Client: What surface does my antibody Fv cover on this bacterial DUF4178 domain-containing protein?

The target: MNYIGTWEFHSVGTLNENDEMVYMGAEEYLKSPMPYVDETDPEAVEDEIKERKRTIGGKIALCEEGELYMLQPLPEGVSQEQVDVAVKAGHIKLYDGMMTDDPMRWEERDGEVWLEVGMGMSDDGWVKLSDEEGFLNFMNIRYTKSE

The starting design: VH: QVQLVQSGAEVKKPGSSVKVSCKASGGTSKFDLTGWVRQAPGQGLEWVGSVFSRFFFLNYARKFQGRVTITADKSSNIAYMELTSLRFEDTAVYYCARLDLAKNKKTSNSPSGLQDVWGQGTTVTVSS VL: QSALTQPPSASGSPGQSVTISCTGTYNVNNAFMSFSWYQQHAGKVPKLMIFEVNMRASGVPDRFSGSKSGNTASLTVSGLQAEDEADYYCSSFHNRHFKRVFGGGTKLTVL

Backbone model:
């Protein structure tokens, strides 16, 4: 499979009552319960929905020479001036109009995609992203290739 | 092992600002996820905010929105928390914590657990 | 009000077992949320005891254990010792948004 390209949100995983991983599409995720959010605070509820929308709008760009960019949409209500200040200060970068940071490293190993995450997140500092169903899966989010 | 050393205690007047630093040493993780937690005298632990620069995640607790800025310098392994427009109720010990996501054997190719190391704390006293 | 509810106090005599509860509005551990317990002695920095509901942090004695049932997590301290007298906080962490919630804390007194 040619992994080079942009991969976009497909689904997000959670554990069911049997501790089995199940995946929710965007519509189901937006409607799902909000653990540990104060449901009596409408602004807290709205902030959670905004964060879920950021997750749903997320992408991964796999580039040549082993570069990988995690892409996030600009937050709602953030002005272009605020974005420009953050970029000038070096706090974020832009890639195709989306927020990103310095690229991460990826490698193809035996037809699979591996991402360098560092020793604090895995035994050898790498995790496999590709699966047999044709997704890339990172932090229990499945991404599908945009063609 | 990772050790976090915070800047020294501060005495500040209402309306001023404070910037607390937190230096990490002894670690090589490529994911530098830093959180800030405070504790007012006789009170519980209160999350202030977190930064995870590699994924550009920056979240502040709502009560601090507009007054707090959390940053991290990946090259020096120093994180900062700046709190402006200080009030008497901002008197607290401010902790930094380096947050490491531990791999959960039940979650495929993704960390899901949280382990952390905390700094020694920085006492900020707001007094006139 | 905190989204994680703990009793304000608990007590036990040396050698007894004490259980501290922490109740959320939803299952306390799932693929998005990581659940932990912290110990804090007076004047000291909080120390991670349990992560991922039931995993002991490095160096934590096995008399500390964690469990869950529905939307309630429990920290059990067996074989209670004088040095276990401390404040105990449950905490959740959203691994997508990197948000944290702490319970209000439970003061454990060793009689």
């Amino acid at each position: 499979m040619n992994y080079i390209g942009t991969w976009e949100f497909h689904s997000v995983g959670t554990l069911n009552e049997n501790d089995e991983m199940v995946y929710m599409g965007a519509e189901e995720y937006l409607k799902s319960p909000m653990p540990y959010v104060d449901e009596t605070d409408p602004e807290a509820v709205e902030d959670e929905i905004k964060e879920r929308k950021r997750t749903i709008g997320g992408k991964i760009a796999l580039c040549e020479e082993g570069e990988l960019y995690m892409l996030q949409p600009l937050p709602e209500g953030v002005s272009q001036e605020q974005v420009d200040v953050a970029v000038k200060a070096g706090h974020i970068k832009l890639y195709d109009g989306m927020m990103t940071d310095d690229p991460m490293r990826w490698e193809e190993r035996d037809g699979e995609v591996w991402l360098e995450v560092g020793m604090g997140m895995s035994d050898d500092g790498w995790v496999k992203l590709s699966d047999e169903e044709g997704f890339l899966n990172f932090m229990n989010i499945r991404y599908t290739k945009s063609e | 092992q990772v050790q976090l050393v915070q800047s020294g205690a501060e005495v500040k007047k209402p309306g001023s600002s404070v910037k607390v630093s937190c230096k990490a040493s002894g670690g090589t993780s490529k994911f530098d996820l830093t959180g800030w937690v405070r504790q007012a005298p006789g009170q519980g632990l209160e999350w202030v905010g977190s930064v995870f620069s590699r994924f550009f995640f920056l979240n502040y607790a709502r009560k601090f929105q507009g007054r707090v800025t959390i940053t991290a310098d990946k090259s020096s392994n120093i994180a900062y928390m700046e709190l402006t427009s200080l009030r008497f109720e901002d008197t607290a010990v401010y902790y930094c914590a380096r947050l490491d996501l531990a791999k959960n054997k039940k979650t495929s190719n993704s960390p899901s657990g949280l382990q952390d190391v905390w700094g020694q704390g920085t006492t900020v006293t707001v007094s006139s | 009000q905190s989204a994680l509810t703990q009793p304000p106090s608990a007590s036990g005599s040396p050698g007894q077992s004490v259980t501290i509860s922490c109740t959320g509005t939803y299952n306390v551990n799932n693929a998005f949320m990581s659940f932990s317990w912290y110990q804090q002695h007076a004047g000291k920095v909080p120390k991670l005891m349990i992560f991922e509901v039931n995993m002991r942090a490095s160096g934590v004695p096995d008399r500390f254990s964690g469990s869950k049932s529905g939307n309630t997590a429990s920290l059990t301290v067996s074989g209670l010792q004088a040095e276990d007298e401390a404040d105990y906080y449950c905490s959740s962490f959203h691994n997508r948004h990197f948000k944290r919630v702490f319970g209000g804390g439970t003061k454990l007194t060793v009689l």

Consultant: A broad patch of strands, loops and helix, where methionines and aromatic rings lie among acidic side chains. Nothing here is measured: the structures are computed, and each effect on binding is a judgment based on the modelled interface. Numbering runs sequentially along each chain. Binder residues carry VH or VL; all others are the target's.

Client: VL S92 has no steady target contact. Does the VL S92F mutant retain less affinity than the starting design?

Consultant: No, it is predicted to retain about the same. The phenylalanine finds no lasting partner either, so the starting design remains the running best.

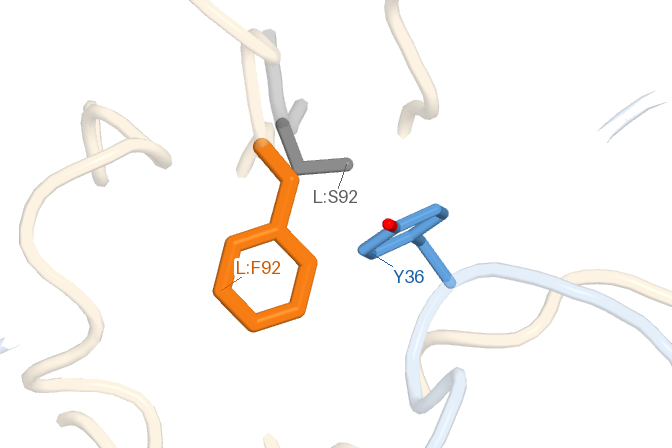
VL S92F near target Y36, with the old side chain gray, the new one orange and target residues blue. Dashes in these pictures mark polar contacts in a single prediction; the description keeps to bonds found in a majority of the models.

Client: VH T28 grazes M119. Is VH T28S likely to hurt the interaction?

Consultant: No, the modelled interaction stays much the same. Serine only brushes G118 and M119, suggesting that the lost methyl contributes little.

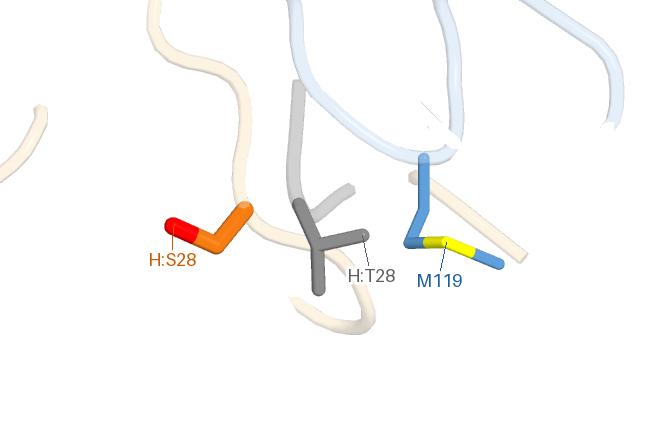
VH T28S beside target M119.

Client: VH P111, in CDR-H3, rests against M139. Does VH P111W reduce affinity?

Consultant: No, predicted affinity seems steady. Tryptophan spreads over V127, F138 and M139, but VH N109 loses its hydrogen bonds to the backbone of K128 and N137, perhaps cancelling the gain.

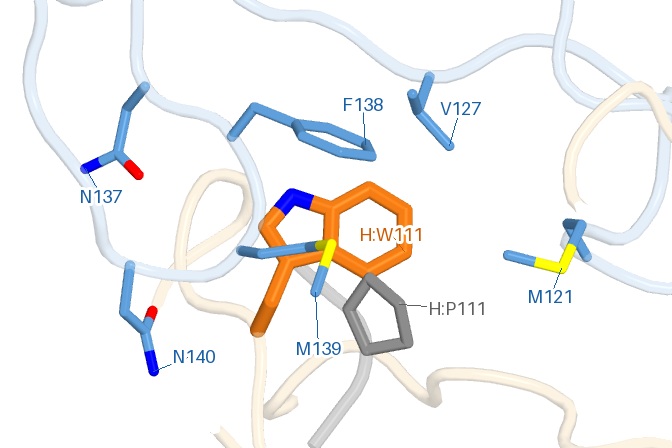
VH P111W with target V127, F138, M139 and N140.

Client: VH N109 makes those bonds and also leans on K128. Does VH N109W retain less affinity than the running best?

Consultant: No, about the same is predicted. The ring lies against V127 and F138, apparently an even trade of polar contacts for nonpolar ones.

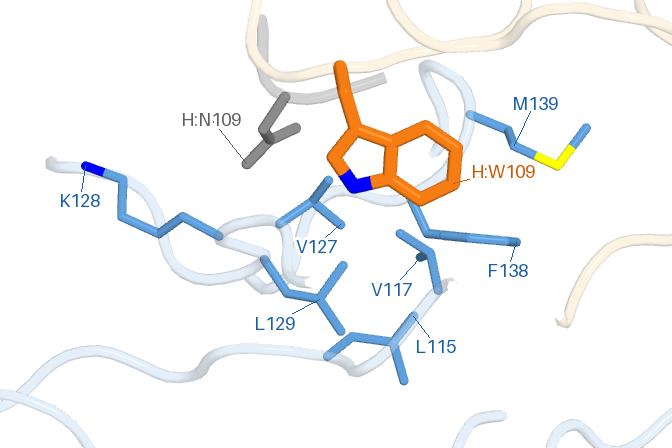
VH N109W among target V127, K128, L129 and F138.

Client: VL R96, in CDR-L3, hydrogen-bonds to the backbone of M139 and N140. Is VL R96P likely to hurt?

Consultant: No, the prediction is that it helps, and it becomes the running best. Proline gives up those bonds and settles against I141, while neighboring VL H97 gains a hydrogen bond to Y29 and contact with R52. A compact nonpolar ring may suit this spot, and may also stiffen the loop.

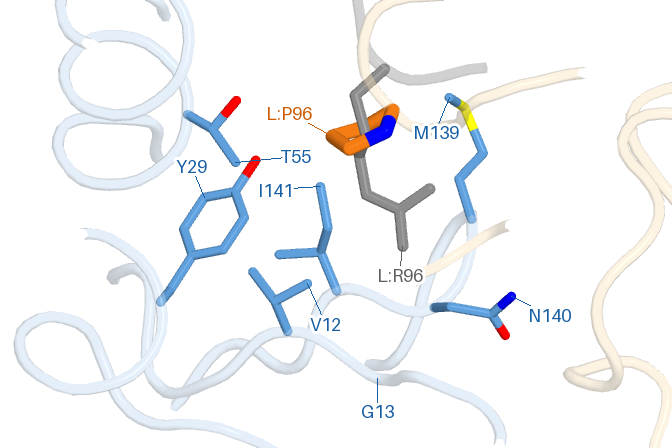
VL R96P with target V12, Y29, M139, N140 and I141.

Client: VL H97 now hydrogen-bonds to Y29, E48 and T55 and presses on E51 and R52. Does VL H97L reduce affinity?

Consultant: No, computed affinity holds steady. Leucine keeps only the packing on E51, so those bonds look dispensable, or are offset by new contacts elsewhere. Histidine stays.

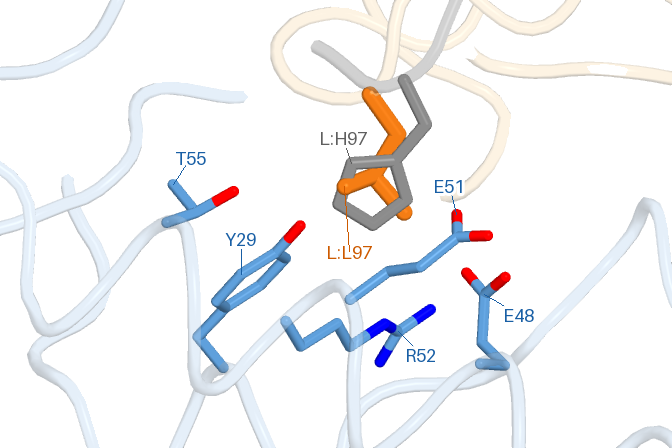
VL H97L facing target Y29, E48, E51, R52 and T55.

Client: VH F56, in CDR-H2, sits on Q72, M99 and T100. Does VH F56I retain less affinity?

Consultant: No, it should retain roughly as much in the model. Isoleucine covers the same residues and reaches D101, so an aromatic ring seems optional here.

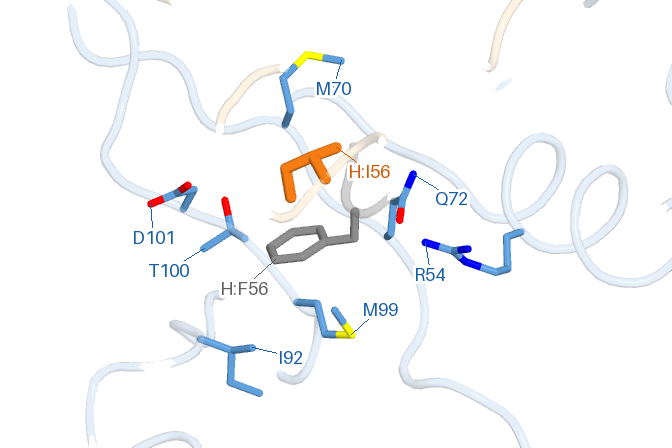
VH F56I with target Q72, M99, T100 and D101.

Client: VH K30, in CDR-H1, lies along E116 and V117, with a backbone-to-backbone hydrogen bond to V117. Is VH K30Y likely to hurt?

Consultant: No, the predicted interaction is essentially unchanged. Tyrosine preserves all of that, so backbone position probably matters more than the charge.

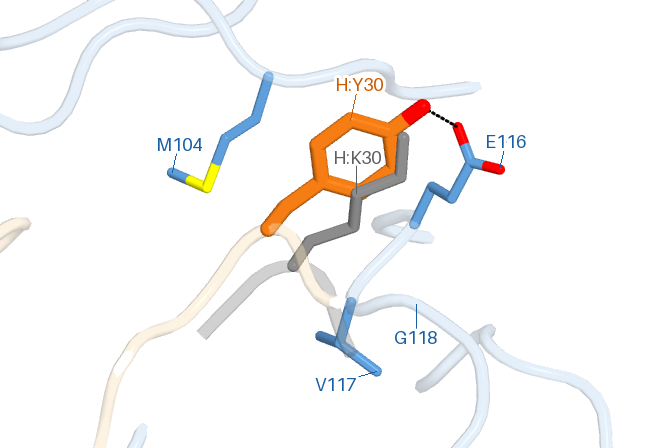
VH K30Y beside target E116 and V117.

Client: In the running best, VH N109 skims K128, L129 and N137, and VL A31 skims T14. Does VH N109E/VL A31V reduce affinity?

Consultant: No, predicted affinity seems level. Glutamate finds no steady partner, while valine's backbone hydrogen-bonds to T14. Elsewhere, VL K99 loses its salt bridge to E51. Opposing effects could be hidden within the pair, and neither edit is kept.

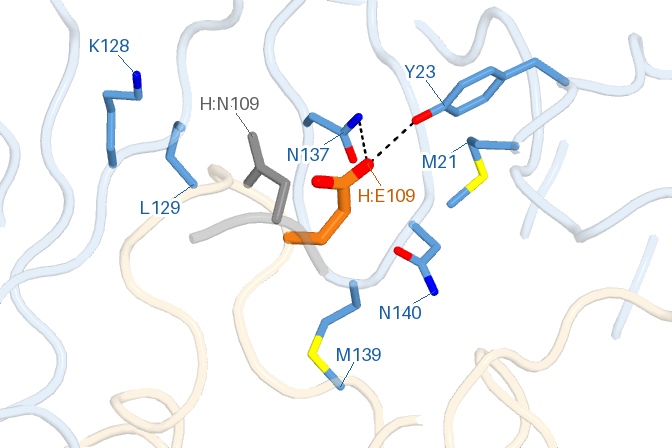
VH N109E near target K128, L129 and N137.

Client: VL A31 has that faint touch on T14, and VL H94 has no steady contact. Does VL A31G/VL H94Y retain less affinity?

Consultant: No, it is predicted to hold more, and both edits join the running best. Glycine's backbone bonds to T14, tyrosine packs against P35 and Y36, and VL P96 gains V12 and Y29. Proline and aromatic rings are natural partners for tyrosine, and valine made the same T14 bond without an overall gain. That points toward the tyrosine, but neither edit appears alone, so the credit belongs to the pair.

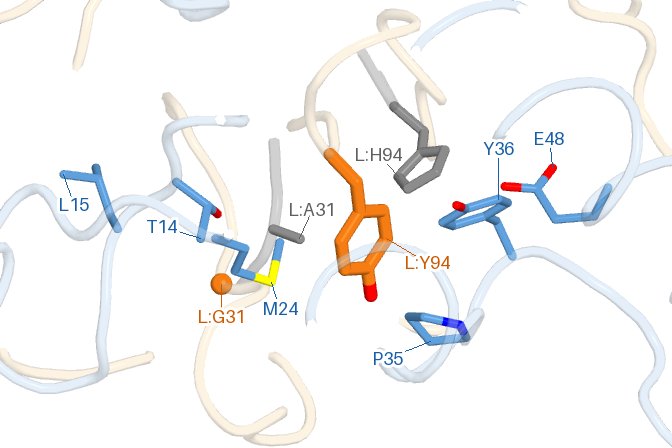
VL H94Y/VL A31G with target T14, P35 and Y36.

Client: VH N109 now rests on K128 and bonds to the backbone of N137, while VL N30 bonds to the backbone of P33. Is VH N109T/VL N30T likely to hurt?

Consultant: No, the modelled interaction stays about the same. VH T109 touches V127 and F138 and hydrogen-bonds to the backbone of K128 and M139. VL T30 packs against P33 instead of bonding to it. With tryptophan and glutamate also tolerated, VH position 109 looks permissive.

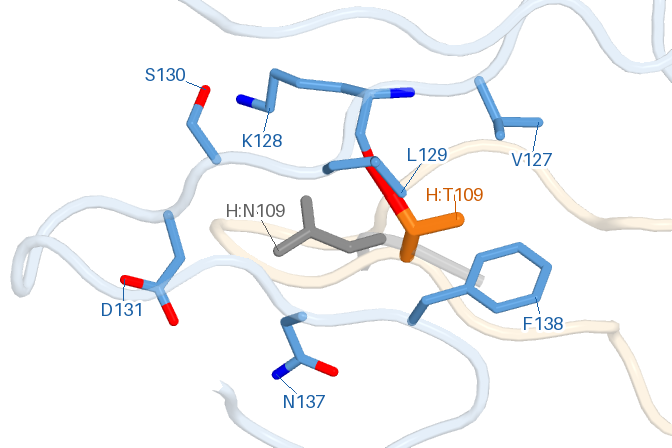
VH N109T with target V127, K128, N137 and F138.

Client: VH F55 nestles against M70, M104 and F138. Does VH F55Y reduce affinity?

Consultant: No, expected affinity is about even. Tyrosine keeps the same partners, so the ring probably does the work and the hydroxyl adds little.

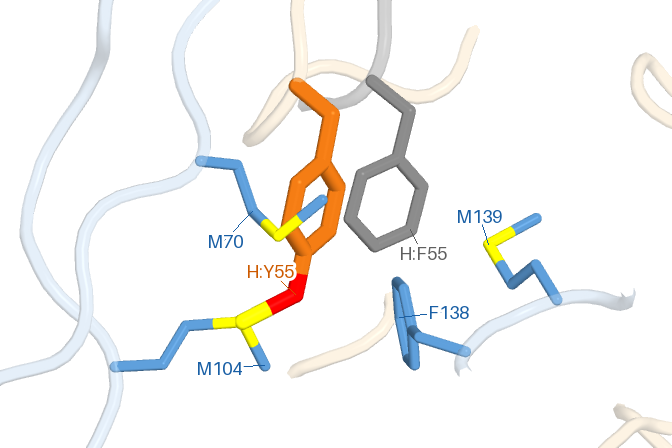
VH F55Y among target M70, M104 and F138.

Client: VH T28 still grazes M119. VL K99 lies on Y36 and forms salt bridges with E48 and E51. Does VH T28A/VL K99R retain less affinity?

Consultant: No, the prediction is about the same, so neither edit is carried forward. Alanine only brushes the loop from G118 to G120. Arginine keeps Y36 and the bridge to E48, though not E51, so either positive side chain seems to serve.

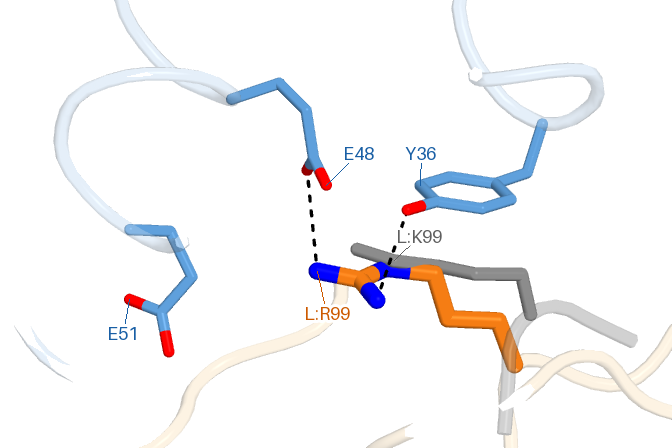
VL K99R with target Y36, E48 and E51.

Client: VH P111 now rests against F138. Is VH P111F likely to hurt?

Consultant: No, it should help according to the model, and it becomes the running best. The residue's backbone hydrogen-bonds to N140, while VH S112 gains contact with L15 and VH F31 with M121. The ring has no steady packing partner, so the loop may simply sit better. Tryptophan brought no gain on the starting design, and the contacts don't settle whether the side chain or the intervening edits explain the difference.

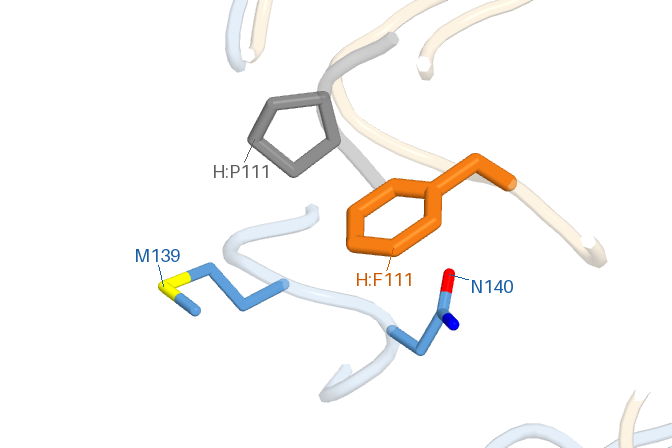
VH P111F near target M139 and N140, with the old binder laid onto the new pose.

Client: VH L101 packs against V117, M121 and V127, with a backbone-to-backbone hydrogen bond to M121. VL M33 lies on T14 and M21. Does VH L101Y/VL M33I reduce affinity?

Consultant: Yes, predicted affinity decreases, and the running best stands. Tyrosine only skims M121, F138 and M139, and the backbone bond is gone. Isoleucine loses M21 and merely brushes T14 and its surroundings. Tyrosine may be too bulky, and isoleucine may lack methionine's flexible reach, but either edit could be responsible.

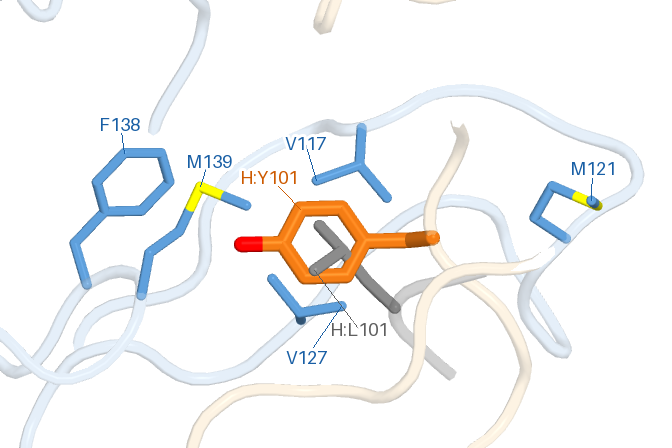
VH L101Y with target V117, M121, V127, F138 and M139.

Client: Which design comes out best overall?

Consultant: The one carrying VL R96P, VL A31G/VL H94Y and VH P111F. It is predicted to bind far better than the start, although its modelled interface is only moderately confident.

Its sequence: VH: QVQLVQSGAEVKKPGSSVKVSCKASGGTSKFDLTGWVRQAPGQGLEWVGSVFSRFFFLNYARKFQGRVTITADKSSNIAYMELTSLRFEDTAVYYCARLDLAKNKKTSNSFSGLQDVWGQGTTVTVSS VL: QSALTQPPSASGSPGQSVTISCTGTYNVNNGFMSFSWYQQHAGKVPKLMIFEVNMRASGVPDRFSGSKSGNTASLTVSGLQAEDEADYYCSSFYNPHFKRVFGGGTKLTVL

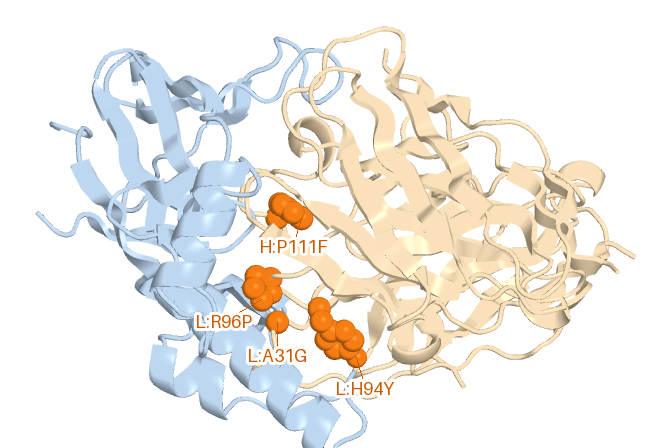
The whole final complex, with the target pale blue, the binder pale orange and side chains that differ from the start as orange spheres.

Client: So what does this target want from a binder?

Consultant: The predictions favor nonpolar packing supported by backbone hydrogen bonds. On VL, that means proline at 96 against V12, Y29 and I141, and tyrosine at 94 against P35 and Y36, together with glycine at 31 by T14. A positive side chain at VL 99 complements the acidic helix around E48.

On VH, they favor phenylalanine at 111, with its backbone bonded to N140. The models also place VH F31 and VH L101 against V117 and M121, an aromatic ring at VH 55 against M70, and a hydrophobic side chain at VH 56 over M99. VH positions 28, 30 and 109 and VL position 97 seem tolerant, but show no gain.

The predictions argue against replacing VH L101 and VL M33 together with tyrosine and isoleucine. Nor do they reward bulk for its own sake: tryptophan in CDR-H3 adds nonpolar contact at the cost of hydrogen bonds and leaves predicted binding where it was.